Mutational analysis of a nanobody modelled against the acyltransferase YncA

The starting design was a 124-residue nanobody, modelled with all three CDR loops against the L-amino acid N-acyltransferase YncA from Halobacteria. All structures and effects described here were computational predictions, and none was tested by experiment. Residues are numbered sequentially along each chain, without an antibody numbering scheme.

Target sequence: MIRNAREDDFPGIRTTVQESWIATYSDYLGTDTVRTHVTSNEFYHSEELKERLADSEGVVLVVDDDAAGIIGYLYLTWDTTASSYLDANEADLRHIYLHPDYYGEGIGTRLLERGLKTLPESIDRVKVLFHPKNDGARAFYAAKNFESSGLLDLDPSKVGMPSSNVDPPEMYVRDLRENPP

Starting nanobody: QVQLVESGGGLVQAGGSLRLSCAASRRIDSRWTMAWFRQAPGKEREFVAKIIWMPGLTTYGDSVKGRFTISRDKGKNTVYLQMDSLKPEDTAVYYCAAFDFPSFSTSPGAFEYWGQGTQVTVSS

Computed backbone of the complex, before any changes:
Amino acid sequence: MIRNAREDDFPGIRTTVQESWIATYSDYLGTDTVRTHVTSNEFYHSEELKERLADSEGVVLVVDDDAAGIIGYLYLTWDTTASSYLDANEADLRHIYLHPDYYGEGIGTRLLERGLKTLPESIDRVKVLFHPKNDGARAFYAAKNFESSGLLDLDPSKVGMPSSNVDPPEMYVRDLRENPP
Amino acid sequence: QVQLVESGGGLVQAGGSLRLSCAASRRIDSRWTMAWFRQAPGKEREFVAKIIWMPGLTTYGDSVKGRFTISRDKGKNTVYLQMDSLKPEDTAVYYCAAFDFPSFSTSPGAFEYWGQGTQVTVSS
């Protein structure tokens, strides 16, 4: 069941995010590094969930399975102060996580589409960032009518240095006027 | 738009310690990467340390490993650089940097927001 998150969902959300990080980032960082990180007391702290729930220009959804508990988590925001790359009339798909045991069952699609339906009518575009080596994310967003907007291009003049050896995140964008949920 | 404000710089004798602070003007969550860079006169900006906002994933430049420690205070949206066993070659302007994404790079080009810097001078 997809529903609005509550504060008492935090342990299930944390577990889901932990397992998703292990599945996603172990190839980039090494399995031992990722497991040490996600089992840290500081990983995905309950105060972060409280802050997201208090975001009056955001939505937090969970997938609550009768048998397994929380297996999915989504945070969308259209608060331009919460995301550094949003313009007016845009939303940021800031988090979408699914427990890896539930991949390939259409649950991620239903979670995303349900989140998109909560957006105000004034929101025309949804942006998402992901690591360029994350082929699974790329395939998922492409299948959900997101299109590549290229790698996020940082302005080198602001940093006083030429860009080199950087793997910037990749941005995909869904135009909600052409591709409504 | 994020503003970053460094503080805690100053003059210190070799072997001494300083703690730098960098306060962010908005909420920083687990996804952000925060970093310290430094620049001595006539040199390029050098990576010092970074932390993905979650505390288990820190990286240090070779010249400061074992002497400097990056940490954070979630309640204040603040990153710290504890600098111990300071040497004259640590003399530089220290810059706080940030990016709204988990960064695995130590390049200045991986960071979008920068503070104005704080001077650290280590006398012999």
């Amino acid at each position: 069941m997809i529903r609005n998150a509550r504060e008492d969902d935090f342990p299930g959300i944390r577990t889901t995010v932990q397992e998703s990080w292990i599945a996603t980032y172990s190839d980039y960082l090494g399995t031992d590094t990722v497991r040490t990180h996600v089992t840290s007391n500081e990983f995905y702290h309950s105060e972060e969930l409280k802050e997201r729930l208090a975001d009056s220009e955001g939505v937090v959804l969970v997938v609550d399975d009768d048998a397994a508990g929380i297996i999915g988590y989504l945070y969308l925001t259209w608060d331009t102060t919460a995301s550094s790359y949003l313009d007016a009339n845009e939303a940021d798909l800031r988090h979408i996580y699914l427990h890896p045991d539930y991949y390939g069952e259409g649950i991620g699609t239903r979670l995303l589409e349900r989140g998109l339906k909560t957006l105000p009518e004034s929101i025309d575009r949804v942006k998402v960032l992901f690591h360029p080596k994350n082929d699974g994310a790329r395939a998922f967003y492409a299948a959900k009518n997101f299109e590549s907007s290229g790698l996020l291009d940082l302005d080198p003049s602001k940093v006083g240095m030429p860009s080199s050896n950087v793997d910037p995140p990749e941005m995909y964008v869904r135009d909600l006027r052409e591709n409504p949920p | 738009q994020v503003q970053l404000v460094e503080s805690g710089g100053g003059l210190v004798q070799a072997g001494g310690s300083l703690r730098l602070s960098c306060a962010a003007s908005r909420r920083i969550d687990s996804r952000w990467t925060m970093a310290w860079f430094r620049q001595a006169p006539g040199k390029e900006r050098e990576f010092v340390a970074k932390i993905i906002w979650m505390p288990g994933l820190t990286t240090y430049g070779d010249s400061v490993k074992g002497r400097f420690t990056i940490s954070r205070d979630k309640g204040k949206n603040t990153v710290y650089l504890q600098m111990d066993s300071l040497k004259p070659e640590d003399t530089a302007v220290y810059y706080c940097a940030a990016f709204d994404f988990p960064s695995f790079s130590t390049s200045p080009g991986a960071f979008e927001y920068w503070g104005q810097g704080t001077q650290v001078t280590v006398s012999s």

CDR1 made mostly polar contacts with target residues E48, E51, R52, Y85 and R94, while CDR2 lay against the target's W21, H37 and E42. CDR3 hydrogen-bonded to target S84 and spread over a largely nonpolar surface that included Y25, L29, L129, F130 and P169. Each step was compared with the best design up to that point, called the parent sequence.

Introduced into the starting design, F99->L produced a predicted gain in binding. The CDR3 phenylalanine had packed against target L152, L154 and P169, and leucine kept only the last two. The contacts did not explain the gain, although a smaller hydrophobic side chain may have fitted more easily. The mutation was carried forward.

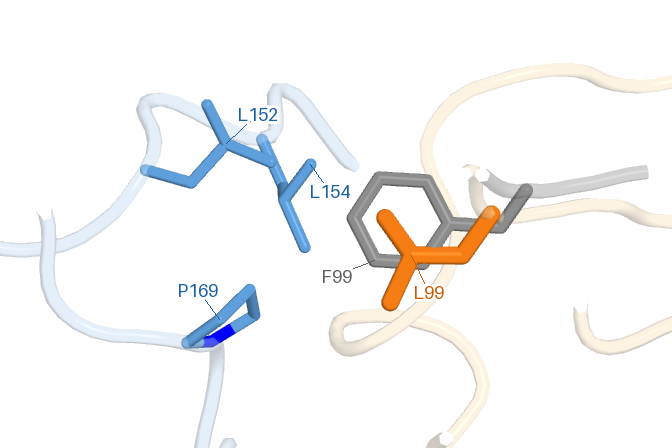
F99->L is shown beside target L152, L154 and P169, with the old side chain in gray, the new one in orange and target residues in blue. These views use one predicted model apiece and draw its polar contacts as dashes; the text counts only contacts that most of the models share.

Owing to P55->L, S103->Y and G109->R, the modelled complex strengthened. In CDR2, leucine added target W21 to the proline's contacts with H37 and F43. In CDR3, tyrosine packed against target V166 and hydrogen-bonded to its backbone, where serine had lacked a stable partner. Arginine replaced a glycine that only grazed the target, lying along L154, M161, S163 and V166 and forming a backbone hydrogen bond with K158. The larger side chains plausibly covered unused surface, though their contributions could not be separated. All three joined the parent sequence.

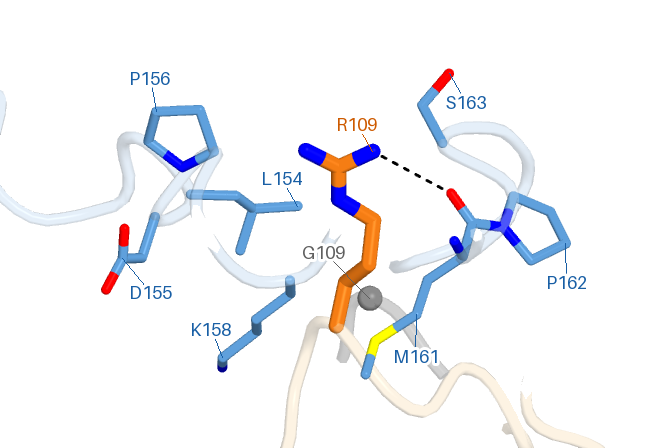
G109->R is shown with target L154, K158, M161, S163 and nearby residues.

The binder with R31->K, F104->Y and R109->D was expected to bind far less avidly than the parent sequence. No reliable pose emerged, and the variant was dropped. In the parent, binder R31 had hydrogen-bonded to target Y85 and the backbone of R94, F104 had rested on target Y25, Y28, L29 and H131, and R109 had lain across the surface around target M161. Lysine offers fewer hydrogen-bonding directions than arginine, tyrosine adds a polar hydroxyl, and aspartate is short and negative, so any of the three could have contributed.

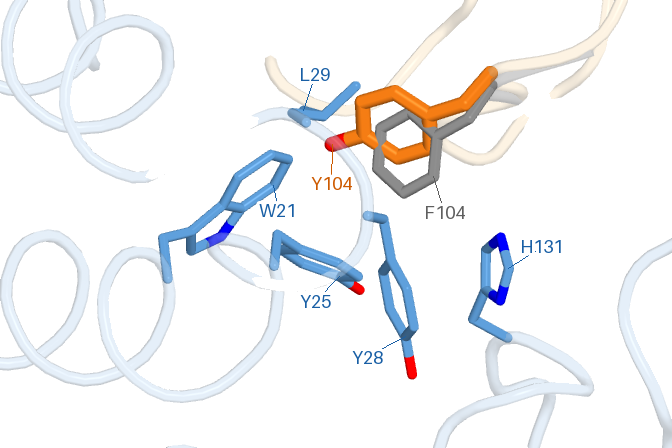
F104->Y is laid onto the earlier pose, among target W21, Y25, Y28, L29 and H131.

Together, W53->L and F111->M produced a predicted gain in binding. The CDR2 tryptophan had made no lasting target contact, and leucine only brushed target E42. In CDR3, methionine gave up the phenylalanine's backbone hydrogen bond with target K158. Elsewhere, binder L55 and Y113 gained hydrogen bonds to target H37 and S84, while a few contacts lapsed. Any benefit therefore seemed indirect, perhaps through the way the loops settled. Both mutations were retained.

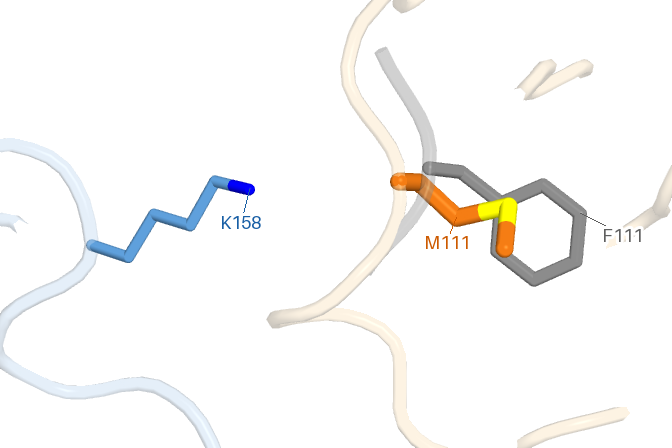
F111->M is shown next to target K158.

Owing to R26->K and D100->N, the modelled complex weakened greatly. In CDR1, lysine lost the arginine's packing and hydrogen bond at target T81. In CDR3, aspartate had formed a salt bridge with target R94 and hydrogen bonds to the side chain and backbone of S84, whereas neutral asparagine bonded only to the backbone of A82. Losing this network was a likely cause, though the lysine may have shared in it. Neither mutation was kept.

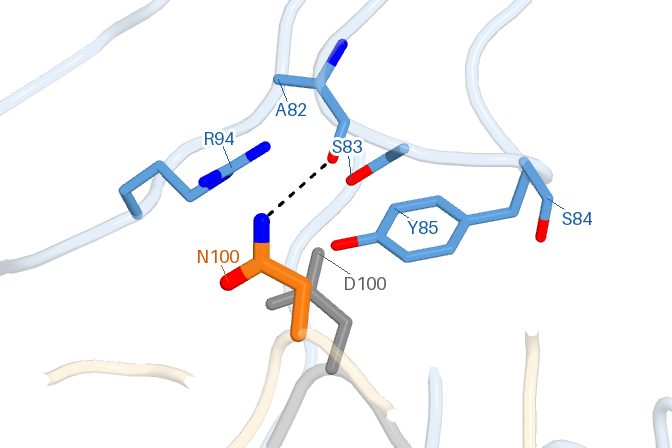
D100->N is shown with target A82, S83, S84, Y85 and R94.

The binder with G56->L was expected to bind about as avidly as the parent sequence. The CDR2 glycine had lain at the fringe of target H37 and E42, and leucine packed against E42. There was apparently room for it, but a nonpolar group beside an acidic residue probably offered little. The parent was left unchanged.

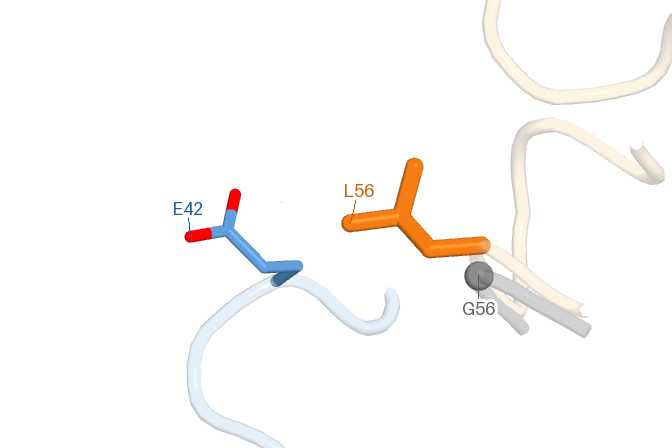
G56->L is shown beside target E42.

Introduced into the parent sequence, R31->Y and Y113->W produced a large predicted loss in binding. The variant could not be placed with confidence and was set aside. Binder R31 had bonded to target Y85 and R94 despite sharing the latter's charge, and CDR3 residue Y113 had packed on target S84 while bonding to its side chain and backbone. A rigid ring might not reproduce the arginine's geometry, and tryptophan is bulkier than tyrosine and lacks its hydroxyl.

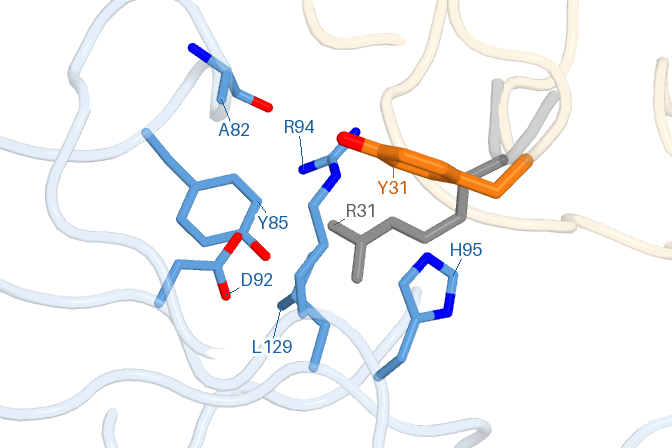
R31->Y is laid onto the earlier pose, near target Y85, D92, R94 and H95.

With G56->Y, F101->P and R109->K, the complex was predicted to weaken severely. No dependable pose remained, and the mutations were discarded. Binder G56 had been peripheral, but F101 in CDR3 had packed against target L129, F130, H131 and P169, and R109 against K158, M161, P162 and V166. Proline would remove an aromatic ring and constrain the loop, making it a plausible but unconfirmed cause.

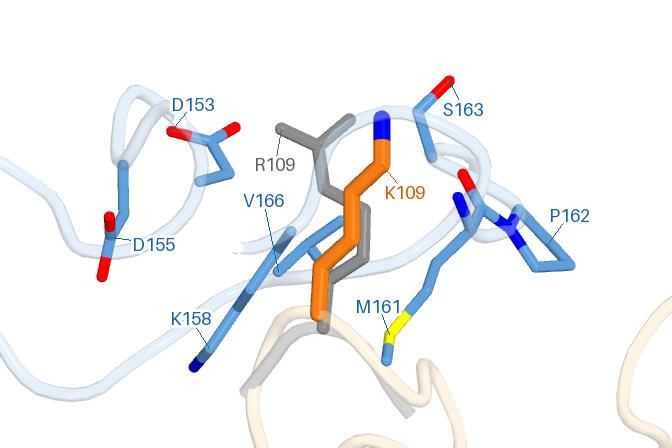
R109->K is laid onto the earlier pose, with target K158, M161, P162, V166 and their neighbours.

The binder with G56->D, P102->S and F104->Y was expected to bind much less avidly than the parent sequence, which was retained. The new pose was too uncertain to interpret. In the parent, CDR3 residues P102 and F104 had both touched target W21, with F104 also covering Y25, L29 and H131. Both replacements brought hydroxyls to this largely nonpolar patch, while aspartate at binder position 56 might have been repelled by target E42.

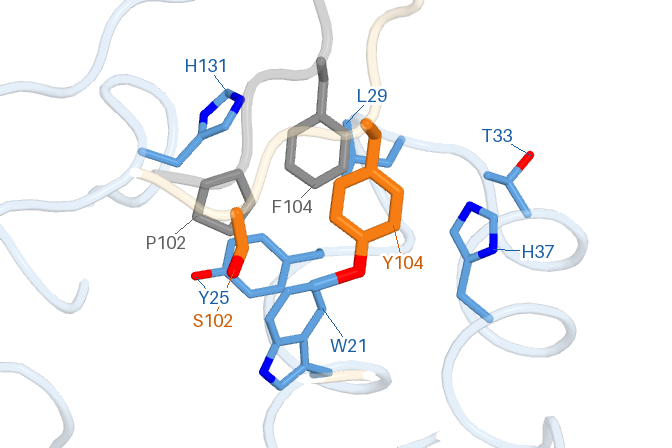
F104->Y and P102->S are shown with target W21, Y25, L29, T33, H37 and H131.

Placed in the parent sequence, Y103->S and R109->S produced a predicted loss in binding. Serine at 103 lost the tyrosine's packing and hydrogen bond at target V166. Serine at 109 lost the backbone bond with target K158 and only skimmed the surface around M161. This supported the view that the two large CDR3 side chains were useful as a pair, and both stayed.

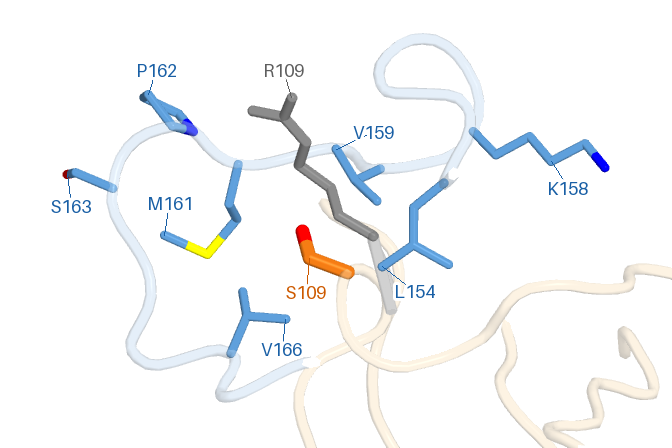
R109->S is shown among target L154, K158, V159, M161, P162, S163 and V166.

Owing to P102->R and Y113->I, the modelled complex weakened sharply. It had no credible pose, and the variant was rejected. A long, charged side chain had replaced the compact proline that met target W21, and isoleucine had no side-chain group to continue the tyrosine's hydrogen bonding with target S84. Either change could have been responsible.

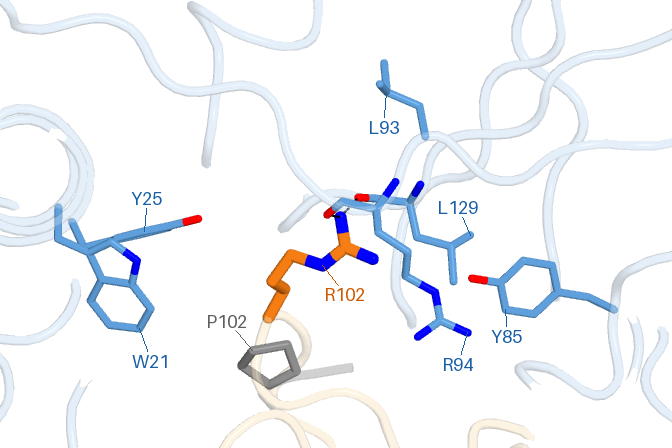
P102->R is shown with target W21, Y25, Y85, L93, R94 and L129.

The binder with F101->I and S107->R was expected to bind far less avidly than the parent sequence. It could not be positioned reliably and was not kept. Isoleucine preserved hydrophobicity at 101 but lacked the flat ring that had met target L129, F130, H131 and P169. Arginine may also have crowded target V166, against which the small CDR3 serine had packed.

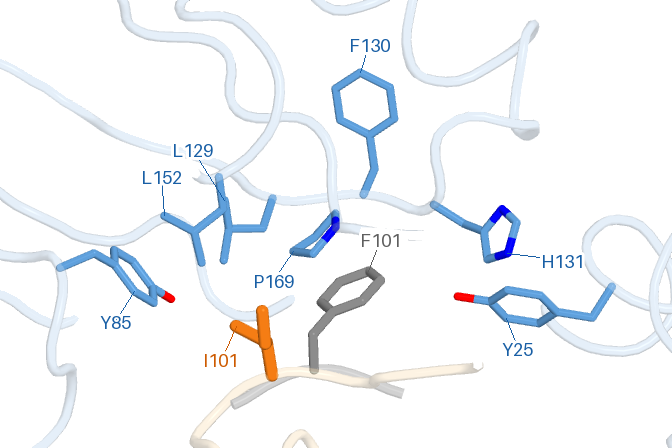
F101->I is shown with target L129, F130, H131, P169 and surrounding residues.

In combination, R31->E, G56->E and Y103->F produced a predicted loss in binding. The pose shifted, and binder E31 exchanged the arginine's partners, target Y85 and R94, for hydrogen bonds with Y44, H95 and Y97. Binder E56 packed on target H37, while F103, lacking a hydroxyl, moved from target V166 to P168 and P169. Binder D29 also lost its salt bridge to target R94 and approached the like-charged E48. The new bonds apparently failed to compensate, and the parent stood.

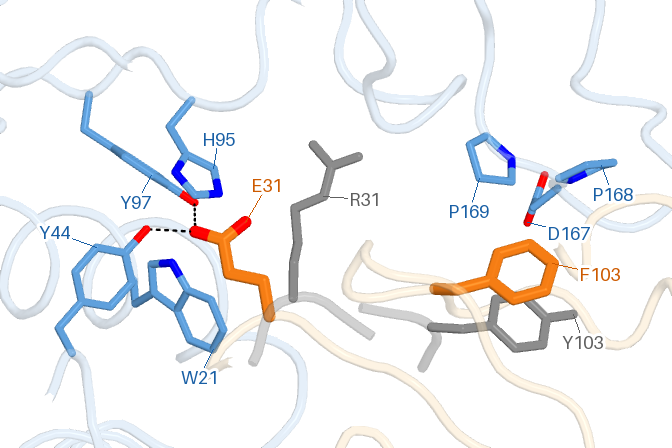
R31->E and Y103->F are shown with target W21, Y44, H95, Y97, D167, P168 and P169.

Owing to S30->A alone, the complex was predicted to weaken greatly. The CDR1 serine had made both side-chain and backbone hydrogen bonds with target E48, whereas alanine was left in marginal contact with E48 and R52. Binder W32 and D100 also lost contacts with target S84. The hydroxyl, a good donor to a carboxylate, may thus have helped position the wider interface. Serine was retained.

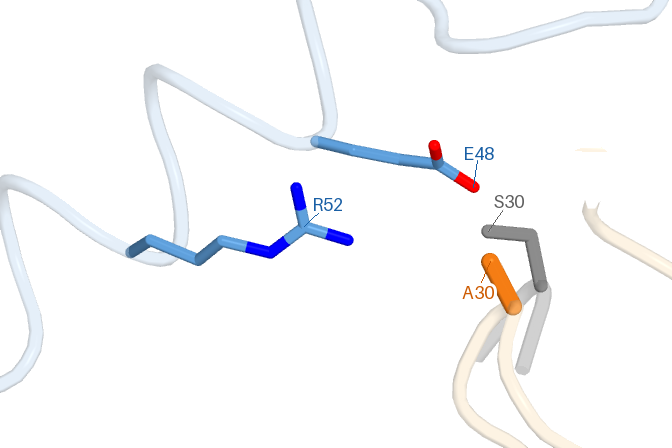
S30->A is shown beside target E48 and R52.

The binder with T106->E and P108->L was expected to bind less avidly than the parent sequence. Neither residue at 106 engaged the target steadily, and position 108 merely traded glancing contacts with target M161 and P162 for one with V159. However, binder Y103 and S105 lost their hydrogen bonds to target V166 and N165. A change in CDR3 shape, perhaps from removing the proline, could explain this. The pair was discarded.

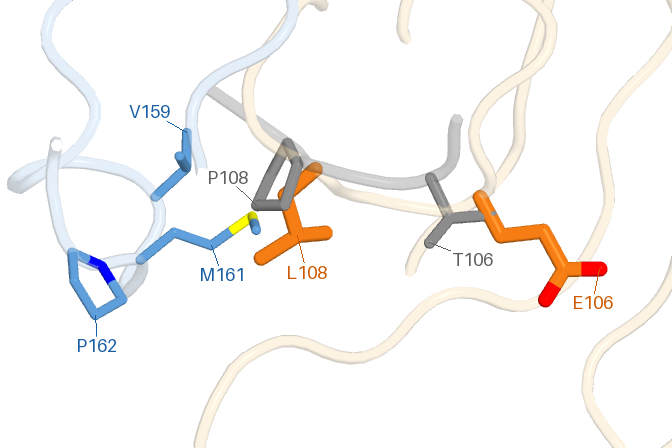
P108->L and T106->E are shown with target V159, M161 and P162.

Introduced into the parent sequence, D100->T produced a predicted loss in binding. Threonine made neither the salt bridge with target R94 nor the hydrogen bonds with S84, and binder Y113 also lost a bond to S84. Like the earlier asparagine variant, this single mutation pointed to a need for the carboxylate. It was not adopted.

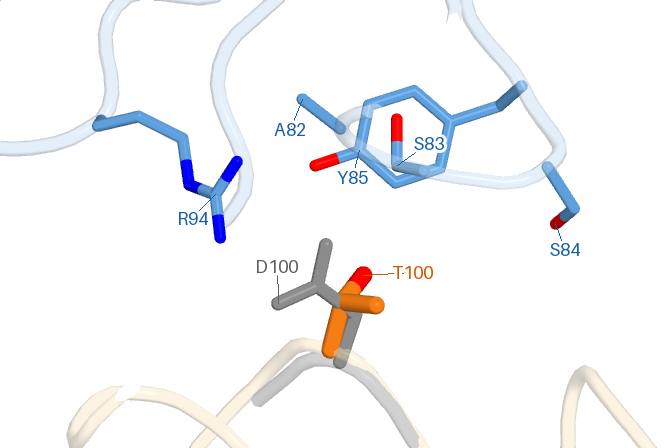
D100->T is shown with target A82, S83, S84, Y85 and R94.

With R31->Y and L55->T, the modelled complex weakened drastically. No trustworthy pose was found, and the parent was kept. Tyrosine again replaced the arginine that had bonded to target Y85 and R94, while the smaller, polar threonine probably suited target W21, H37 and F43 less well than leucine had. Their effects could not be distinguished.

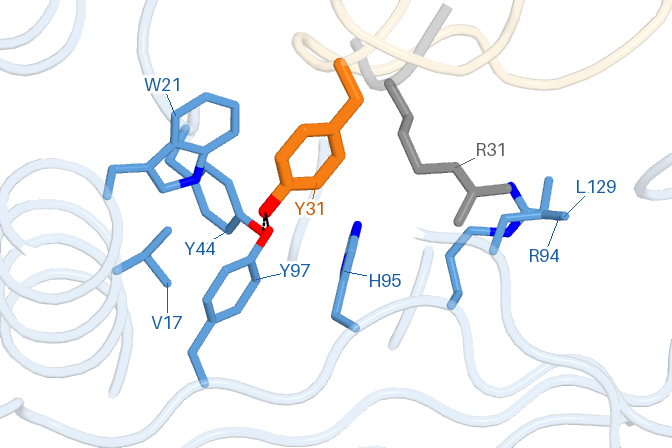
R31->Y is shown with target W21, Y44, R94, H95, Y97 and nearby residues.

The best design was therefore the product of the fourth step, carrying W53->L, P55->L, F99->L, S103->Y, G109->R and F111->M. It was predicted to bind far better than the starting nanobody, although its modelled interface was only moderately certain.

Final nanobody: QVQLVESGGGLVQAGGSLRLSCAASRRIDSRWTMAWFRQAPGKEREFVAKIILMLGLTTYGDSVKGRFTISRDKGKNTVYLQMDSLKPEDTAVYYCAALDFPYFSTSPRAMEYWGQGTQVTVSS

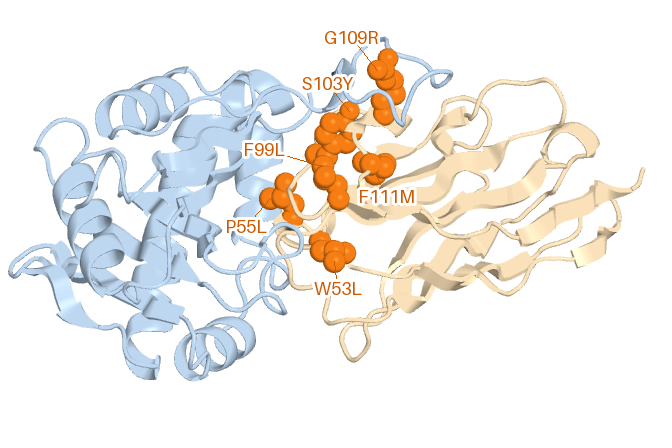
The whole final complex is shown with the target in pale blue, the binder in pale orange and the side chains that differ from the start as orange spheres.

Overall, the predictions favored precise polar contacts combined with well-fitted nonpolar packing. Single mutations supported serine at binder position 30 for target E48, aspartate at 100 for target S84 and R94, and leucine over phenylalanine at 99 near target P169. Evidence from combined mutations, which was less direct, favored arginine at 31 for target Y85 and R94, tyrosine at 113 for target S84, and phenylalanine at 101 and 104 for the patches around target L129 and Y25. It also favored leucine at 55 and proline at 102 against target W21, and tyrosine at 103 with arginine at 109 along the target segment from K158 to V166.

The changes to avoid, according to these models, were removing the hydroxyl at binder position 30 or the charge at 100, and probably replacing R31, adding polar groups near target W21 and Y25, or disturbing the CDR3 prolines. Extra contact at the periphery, as with leucine at 56, brought no predicted advantage.